# A nanobody against a helix and strand of a Bacillales NADH dehydrogenase

The surface covered by this nanobody lay at the C-terminal end of the target, a sequence from a Bacillales NADH dehydrogenase that may represent a single domain. It comprised a largely nonpolar helix face, a short loop and the strand that follows. No affinity was measured here: all structures and outcomes were computed predictions.

Target sequence: MAKKKFVYFVSLSSNVPYVLKKALKSAEEENEISIFFDLDGARVLDKRYLKIMERTHNIDLQKMMQQALDKGIKFFGCQMNVLIADGLELVEGAELSGVATFLETAYQADAVLTY

Starting nanobody: QVQLVESGGGLAQAGGSLRLSCAASGRTFNILYIAWFRQPPGKEREFVAAGEWNGDSTYYADSVKGRFTISRDNAKNTVYLQMNSLKPEDTAVYYCAALAFVSPGSGILRTYWGQGTQVTVSS

In silico complex, binder last:
């Protein structure tokens, strides 16, 4: 089967577990996956907010994120200037991104899925 | 579906100018971004410039900033790339590309490509 390139764009943190599940399944099919986290969705890339979520019983999200990174899924955090100013602790393996990186990735992809 | 047709390529001298055109047809109301990419000889396709279809924001690769300008004709569904101060390194096949929704409300975007137009810059 021909490998596909998919981009997931997620703007709500509540959708992140669903997106990770879909992305992991797609990576198991040997597709190349990138996830762009924007707005509220970008908060999951900050270790400070992950600590808060662990206290509120969403611990398996951090596991799913590590599983995705281990599978070679790329994580990009978009427009994180406010978090940077507030002392962002970026998840290891995630990259900061702008519109140019998103467009370059999206234009090479077979589909872009928005959440 | 979106169809894209590039024109305006050709031969130029270093320091010269060319203007590329990209005419869009089909379901053009689904387009979010339209962009120019180029493929230099023996290299992979690379981003050049992009603009919002229904907005004023534009984006450029560092290698072309200040030399190239993307613009559009609102009435003709046509996007232009004005290329000034051309260098031999700008030699490539230039492709127009659109990032567009597959259908209204789908949440799925795809890229549609033109056939390309050759630009050759001699020293």
């Amino acid at each position: 089967m021909a490998k596909k390139k998919f981009v997931y764009f997620v703007s709500l943190s509540s959708n992140v577990p669903y997106v990770l599940k879909k992305a992991l399944k797609s990576a198991e099919e040997e597709n190349e996956i990138s996830i762009f986290f924007d707005l509220d969705g970008a908060r999951v890339l900050d270790k400070r907010y992950l600590k808060i979520m662990e206290r509120t019983h969403n611990i398996d999200l951090q596991k799913m994120m590590q599983q995705a990174l281990d599978k070679g899924i790329k994580f990009f955090g978009c427009q994180m200037n406010v978090l940077i100013a507030d002392g962002l602790e970026l998840v290891e393996g995630a990259e900061l991104s702008g519109v140019a990186t998103f467009l370059e990735t999206a234009y090479q992809a077979d589909a872009v899925l928005t959440y | 579906q979106v169809q894209l047709v590039e024109s305006g390529g050709g031969l130029a001298q270093a320091g010269g100018s060319l203007r590329l055109s990209c005419a869009a047809s089909g379901r053009t109301f689904n387009i979010l971004y339209i962009a120019w990419f180029r493929q230099p000889p023996g290299k992979e396709r690379e981003f050049v410039a992009a603009g919002e279809w229904n907005g004023d924001s534009t984006y450029y690769a560092d290698s072309v900033k200040g030399r190239f300008t993307i613009s559009r004709d609102n009435a003709k569904n046509t996007v232009y790339l004005q290329m000034n101060s051309l260098k031999p390194e700008d030699t490539a096949v230039y492709y127009c590309a659109a990032l567009a929704f597959v259908s209204p409300g789908s949440g799925i975007l795809r890229t549609y490509w033109g056939q390309g137009t050759q630009v050759t810059v001699s020293s």

Residues are numbered sequentially along each chain, without an antibody numbering scheme. The helix presented the target's Val99, Leu103, Glu104, Ala106 and Tyr107 to the binder's three CDR loops and its framework. The strand, including the target's Val112, Leu113 and Thr114, ran alongside CDR3. In each round, a script made one substitution in the best design so far, and the variant was compared with that design.

## CDR2 and CDR3 against the helix and strand

Round 1 introduced Tyr59Asn in the binder's CDR2, where the tyrosine had rested on the target's Val99 and Leu103. The variant was far less likely to bind, by the model. No reliable pose emerged, so its contacts were unknown. A short, polar amide probably made a poor cover for these aliphatic side chains.

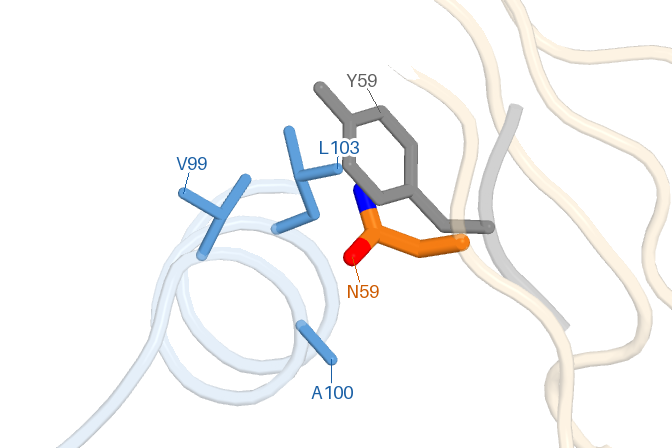
Tyr59Asn is shown near the target's Val99, Ala100 and Leu103, with the old side chain gray, the new one orange and target residues blue. The close-ups each come from a single predicted structure, whose polar contacts are dashed; the text counts only contacts that most of the models share.

Round 2 made Leu109Thr in CDR3. The binder's leucine had packed against the target's Val112 and was also hydrogen-bonded to it, backbone to backbone. The calculation strongly disfavored the change and could not place the nanobody with confidence. Threonine generally suits strands, but it is shorter and more polar than leucine, and it may have left the valine poorly covered.

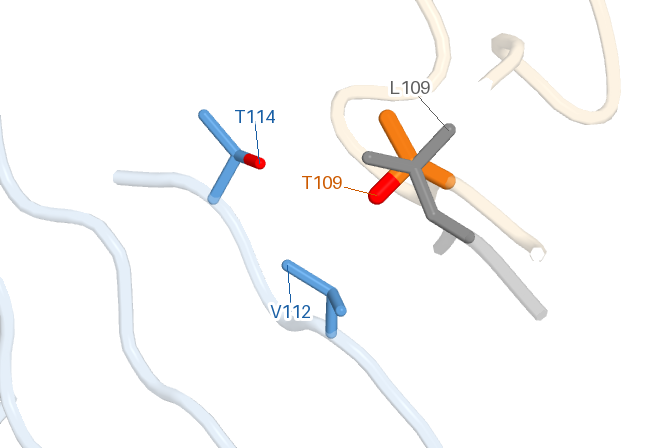
Leu109Thr is shown beside the target's Val112 and Thr114.

In round 3, Leu99Val shortened a CDR3 side chain that had touched the target's Ala106 and Tyr107. The modelled interface deteriorated sharply, leaving no dependable arrangement to inspect. Both residues are hydrophobic, so the likelier explanation was shape: valine branches next to the backbone and cannot reach as far.

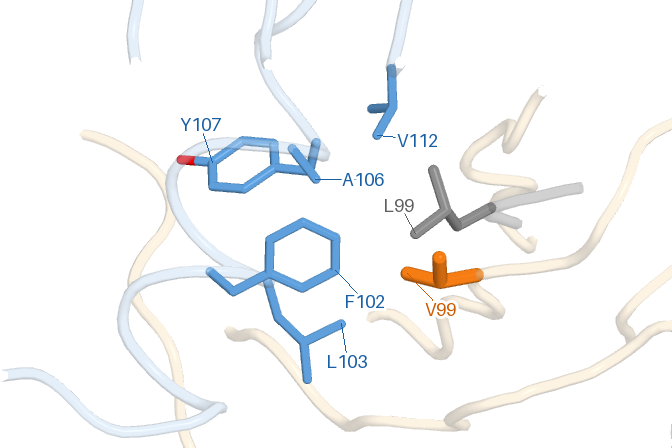
Leu99Val is shown with the target's Phe102, Leu103, Ala106, Tyr107 and Val112.

Round 4 tested Ile108Phe at a CDR3 residue that had leaned on the target's Leu113. This variant was inferior by the score, and its position on the target was uncertain. Isoleucine's branched side chain favors an extended backbone, and a ring may have supported this stretch of CDR3 less well.

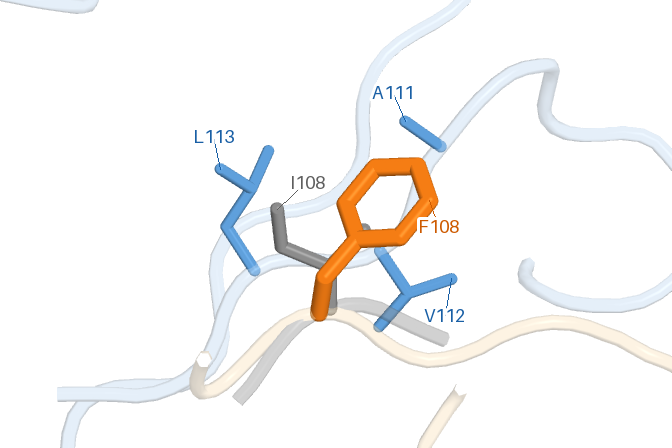
Ile108Phe is shown next to the target's Ala111, Val112 and Leu113.

Round 5 returned to the binder's tyrosine over the target's Val99 and Leu103, with Tyr59Asp. The substitution was predicted to destabilize the complex severely, and no trustworthy pose was found. Aspartate is as short as asparagine and also charged, so it would be costly to strip of water against a nonpolar patch.

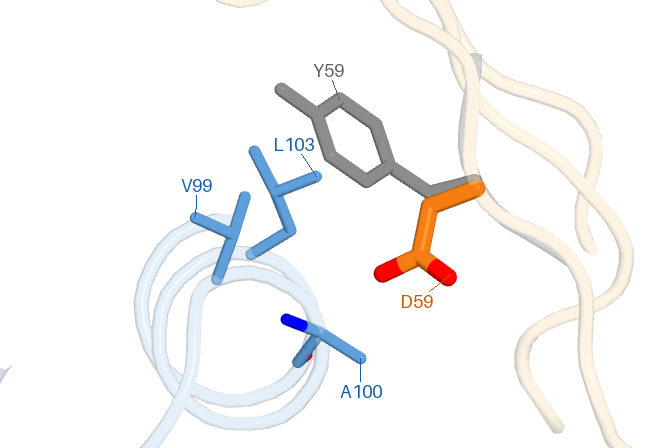
Tyr59Asp, with the variant laid onto the earlier design's pose, is shown near the target's Val99, Ala100 and Leu103.

## The helix face and its C-terminal end

Round 6 brought Tyr33Arg to CDR1. The binder's tyrosine had packed on the target's Leu103, while its backbone hydrogen-bonded to the target's Tyr107. By the model, binding became much less likely. The complex was too uncertain to read, but a charged guanidinium group plausibly conflicted with the hydrophobic helix face.

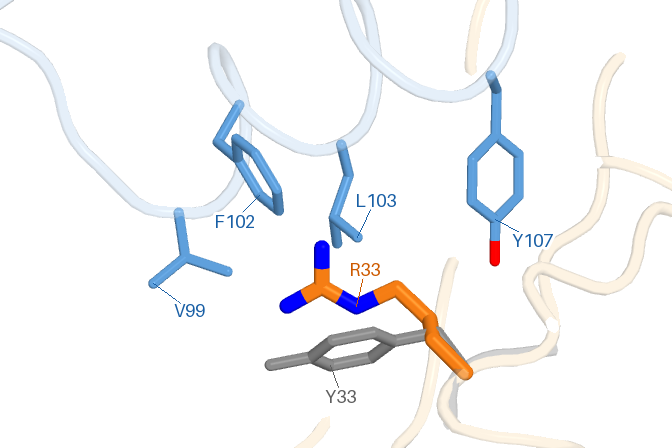
Tyr33Arg, with the variant superposed on the earlier design's pose, is shown with the target's Val99, Phe102, Leu103 and Tyr107.

In round 7, Tyr59Lys again replaced the CDR2 ring that covered the target's Val99 and Leu103. The calculation disfavored it, though less heavily than asparagine or aspartate, and again gave no firm pose. Lysine's hydrocarbon stem might have supplied some nonpolar surface, without matching a broad, uncharged ring.

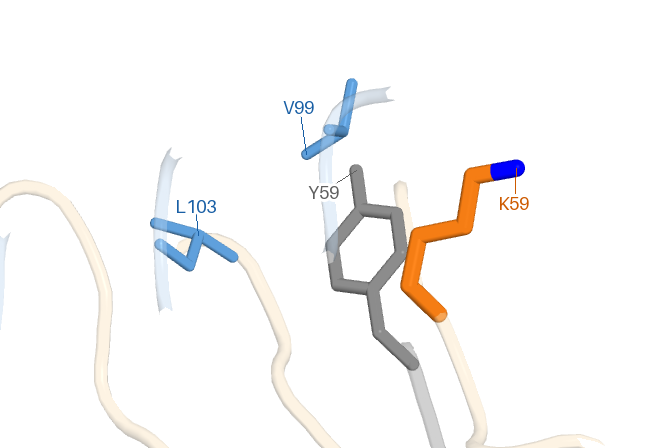
Lysine and tyrosine are compared for Tyr59Lys beside the target's Val99 and Leu103.

Round 8 made Thr111Arg in CDR3. The binder's threonine had packed on the target's Tyr107 and hydrogen-bonded to the backbone of the target's Ala106 and Tyr107. The result was far inferior by the score, with no convincing placement of the nanobody. A small hydroxyl-bearing residue can satisfy exposed carbonyls at the end of a helix from close range, whereas arginine was probably too long for that role.

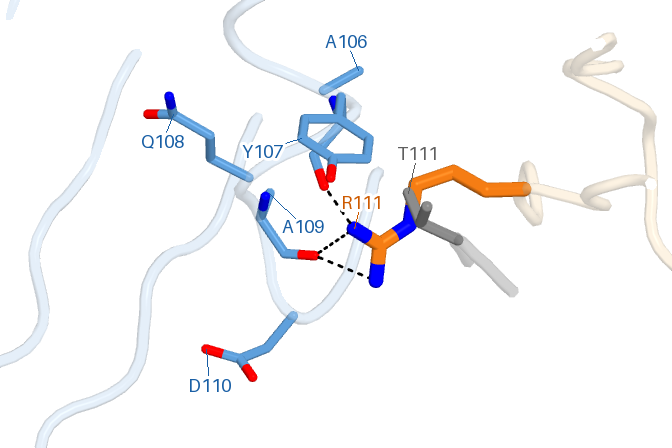
Thr111Arg is shown with the target's Ala106, Tyr107, Gln108, Ala109 and Asp110.

Round 9 enlarged a CDR2 residue through Ala50Tyr. The binder's alanine had only grazed the target's Leu103. The modelled interface deteriorated, and the pose became unreliable. A light contact need not mean there is spare room, and the ring may have crowded the helix or neighboring binder residues.

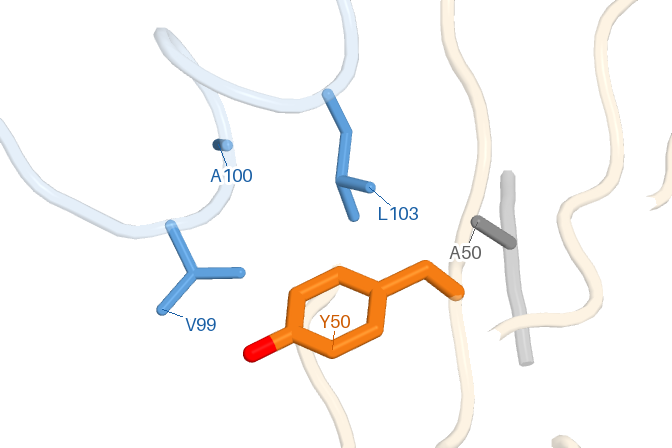
Ala50Tyr is shown near the target's Val99, Ala100 and Leu103.

## The strand edge and CDR1

Round 10 tried Leu109Phe at the binder residue that paired with and packed on the target's Val112. The variant was less likely to bind, by the model, although the penalty was smaller than with threonine. No pose could be trusted. Phenylalanine preserved the hydrophobic character, which suggested that leucine's size and shape mattered too.

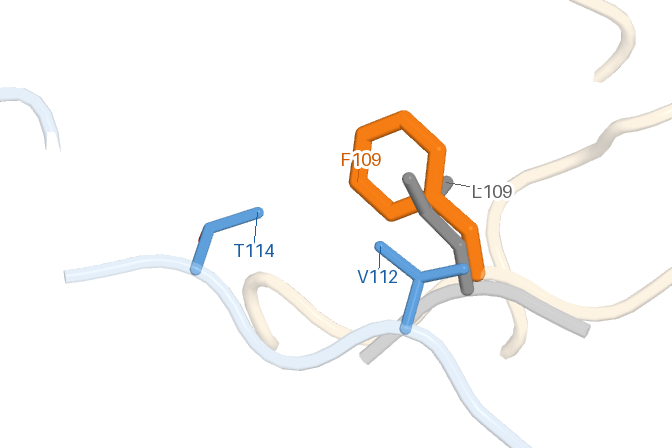
Leu109Phe is shown against the target's Val112 and Thr114.

In round 11, Tyr33Trp enlarged the CDR1 ring that lay on the target's Leu103, at the position whose backbone bonded to the target's Tyr107. The score was essentially unchanged, and tyrosine was retained. Tryptophan kept those interactions and also reached the target's Val99. Elsewhere, the binder's Leu99 gained the target's Phe102, while the binder's Ile108 lost the target's Leu113. A larger uncharged ring was evidently tolerated, but the extra coverage brought no net benefit.

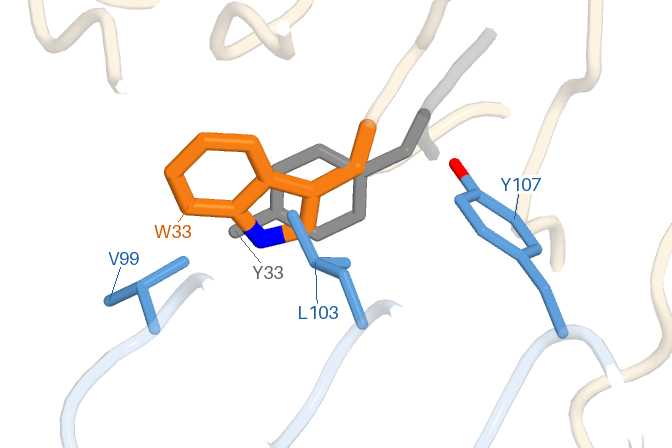
Tyr33Trp is shown with the target's Val99, Leu103 and Tyr107.

Round 12 put Ile108Lys into CDR3, where the isoleucine touched the target's Leu113. The change was predicted to destabilize the complex, and the binding arrangement was left unresolved. Since that contact had vanished in round 11 without a net penalty, its loss alone seemed an insufficient explanation. Lysine, like phenylalanine, lacks isoleucine's branching near the backbone and may have held the segment less well.

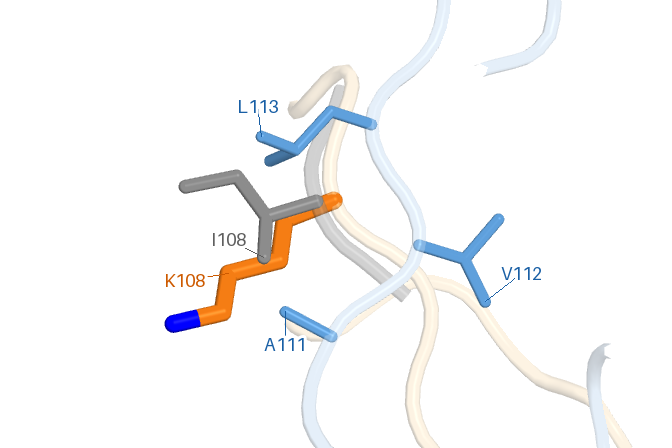
Ile108Lys is shown beside the target's Ala111, Val112 and Leu113.

Round 13 added a side chain to CDR3 with Gly107Asn. The binder's glycine had used its backbone to hydrogen-bond with both the backbone and the side chain of the target's Thr114. The calculation favored the variant, which became the best design so far. Asparagine preserved those bonds and added one from its own side chain to the backbone of the target's Thr114. The binder's Tyr33 and Leu99 also picked up the target's Val99 and Phe102, respectively, and the binder's Ile108 left the target's Leu113. Similar shifts had brought no gain in round 11, so the new bond at the strand edge was the likelier cause.

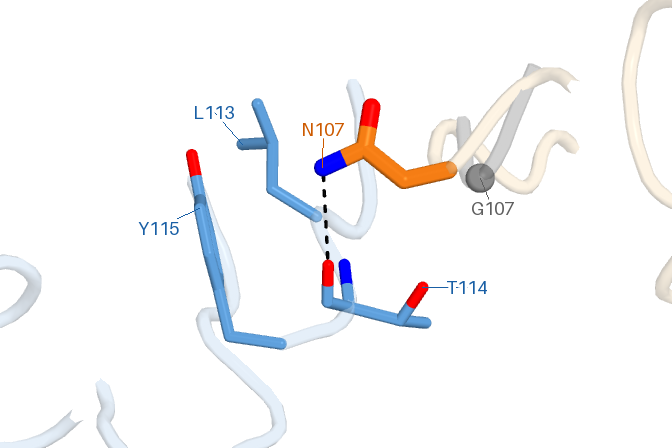
Gly107Asn is shown alongside the target's Leu113, Thr114 and Tyr115.

Round 14 applied Tyr33Gly to the design carrying Asn107, removing a CDR1 ring that now packed on the target's Val99 and Leu103. The modelled interface improved, and this variant became the best design so far. The backbones of the binder's Gly33 and Ile34 hydrogen-bonded to the target's Tyr107. In the binder's framework, Phe37 reached the target's Gln108 and Phe47 reached its Leu103. Meanwhile, the binder's Leu99 lost the target's Phe102 and Ala106, and the binder's Leu109 lost packing on the target's Thr114. Removing the ring probably let the helix settle differently against the nanobody, with CDR1's backbone better placed to meet the tyrosine hydroxyl.

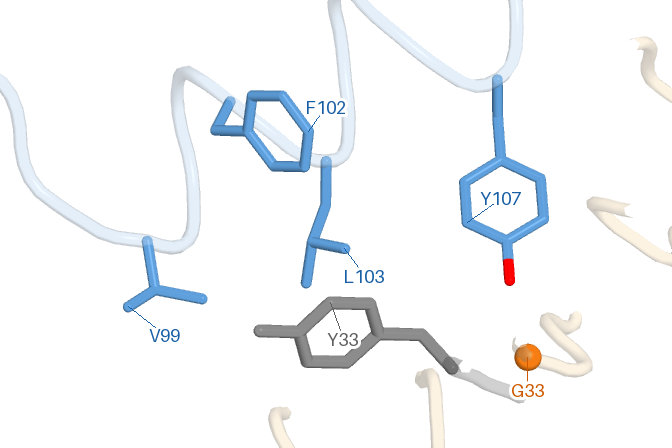
Tyr33Gly is shown with the target's Val99, Phe102, Leu103 and Tyr107.

## Around the target's Tyr107 and its neighboring surfaces

Round 15 made Ala97Tyr in the design carrying Gly33 and Asn107. The binder's alanine, at the base of CDR3, had packed on the target's Tyr107. The calculation disfavored this variant by a wide margin. The new tyrosine touched the target's Leu103 and Tyr107 and hydrogen-bonded to the Leu103 backbone, and the binder gained packing on the target's Ala100, Phe102 and Thr114. However, the target's Tyr107 lost its bonds to the binder's Gly33 and Ile34 and its contact with the binder's Ala35. The added ring appeared to displace the target's tyrosine from its pocket, a loss that the new contacts did not offset.

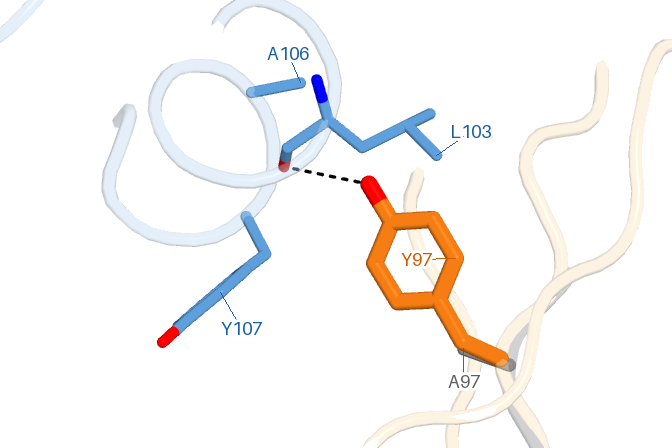
Ala97Tyr, with the old binder laid onto the new pose, is shown near the target's Leu103, Ala106 and Tyr107.

Round 16 repeated Leu109Thr in this newer background, where the binder's leucine still packed on and paired with the target's Val112. The variant was inferior by the score. This time its contacts could be read: threonine kept the backbone pairing but lost the packing on the valine. The binder's Ile108 regained the target's Leu113, while the backbone of the binder's Asn107 lost its bond to the target's Thr114 side chain. Backbone pairing apparently needed a well-fitted nonpolar side chain to support it.

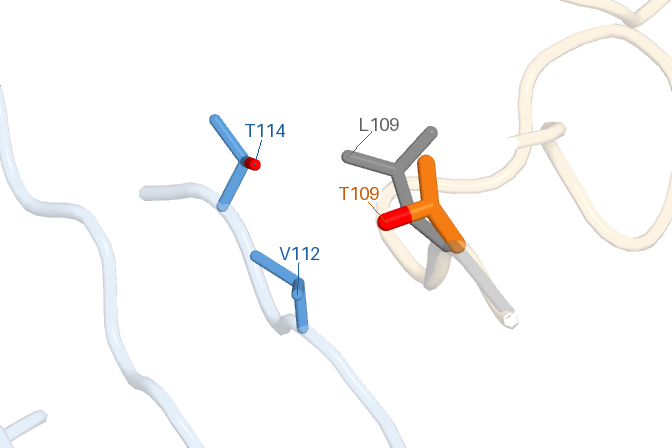
Leu109Thr is shown with the target's Val112 and Thr114.

In round 17, Gly33Arg restored a side chain at the CDR1 position whose backbone bonded to the target's Tyr107. Binding was far less likely, by the model, and no credible pose remained. Arginine had now fared badly here in both backgrounds. Because tryptophan had been tolerated, charge near the nonpolar helix was a better explanation than bulk alone.

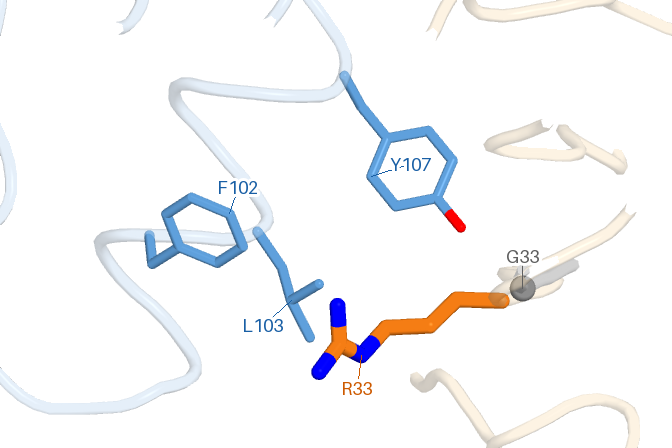
Gly33Arg is shown near the target's Phe102, Leu103 and Tyr107.

Round 18 tested Tyr59Leu at the CDR2 ring lying over the target's Val99 and Leu103. The substitution was predicted to destabilize the complex. Leucine kept both partners and also touched the target's Ala100, but the binder's Ile34 lost its backbone bond to the target's Tyr107. Hydrophobicity alone thus seemed insufficient, and the flat ring may have helped to orient the helix.

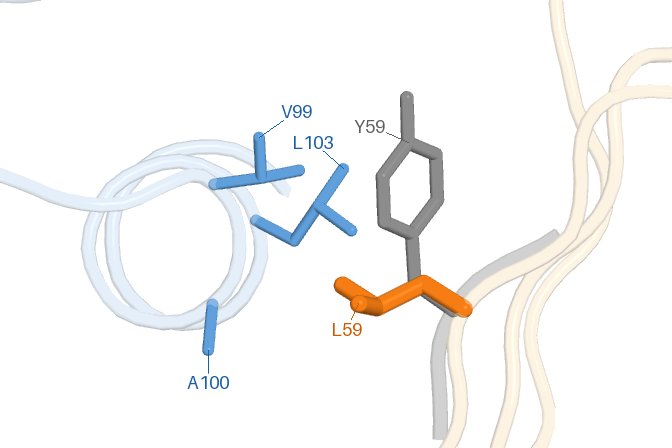
Tyr59Leu is shown against the target's Val99, Ala100 and Leu103.

Round 19 introduced Leu109Tyr, replacing the CDR3 leucine that packed on and hydrogen-bonded with the target's Val112. The modelled interface deteriorated. The backbone pairing survived, but the ring packed on the target's Thr114 instead of Val112. Together with the threonine and phenylalanine variants, this suggested that leucine fitted the valine better than either a smaller side chain or a ring.

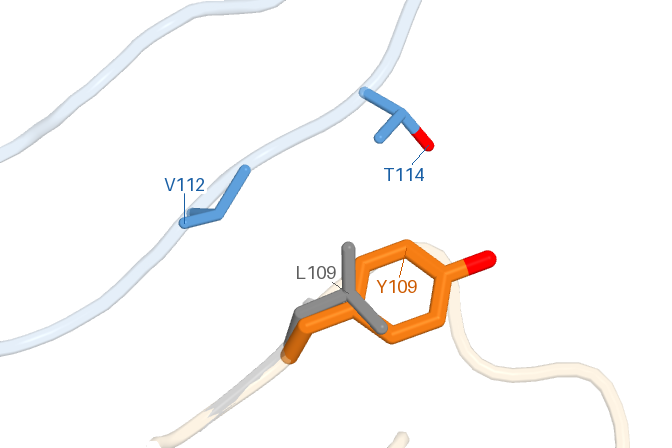
Leu109Tyr is shown beside the target's Val112 and Thr114.

## The interface as a whole

The best design overall came from round 14 and carried Tyr33Gly/Gly107Asn. It was far superior to the starting nanobody by the score, and its interface was predicted with confidence.

Final nanobody: QVQLVESGGGLAQAGGSLRLSCAASGRTFNILGIAWFRQPPGKEREFVAAGEWNGDSTYYADSVKGRFTISRDNAKNTVYLQMNSLKPEDTAVYYCAALAFVSPGSNILRTYWGQGTQVTVSS

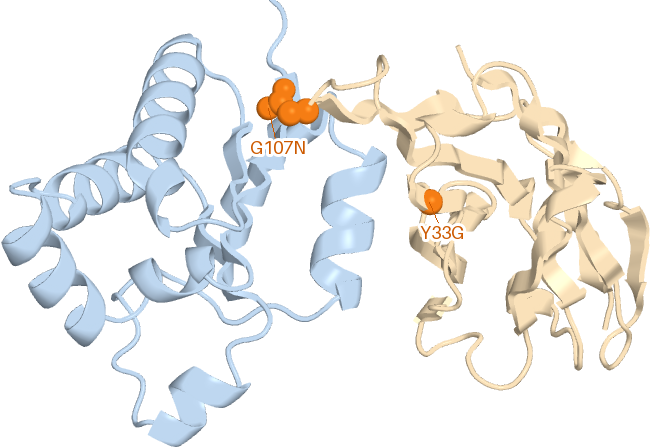
The whole final complex is shown with the target pale blue, the binder pale orange and the side chains that differ from the start as orange spheres.

On the helix, the predictions favored a pocket for the target's Tyr107. The binder's Ala35, Phe37, Ala97, Leu99 and Thr111 packed around it, and the backbones of Gly33 and Ile34 met its hydroxyl. The preferred binder residues were glycine at 33, small alanines at 50 and 97, leucine for reach at 99, and threonine at 111 to bond with the helix end. The target's Val99 and Leu103 were best covered by the binder's Tyr59, with its Phe47 and Ala50 also touching Leu103.

Along the strand, the predictions favored backbone pairing supported by suitable binder side chains: asparagine at 107 to bond with the target's Thr114, leucine at 109 to cover its Val112, and isoleucine between them, even without a lasting contact of its own. They disfavored charged or short polar residues over the nonpolar helix face, shorter replacements for the CDR3 leucines, arginine at binder position 111, and rings at binder positions 50, 97, 108 and 109. Extra contacts were not favored when they came at the expense of the pocket around the target's Tyr107.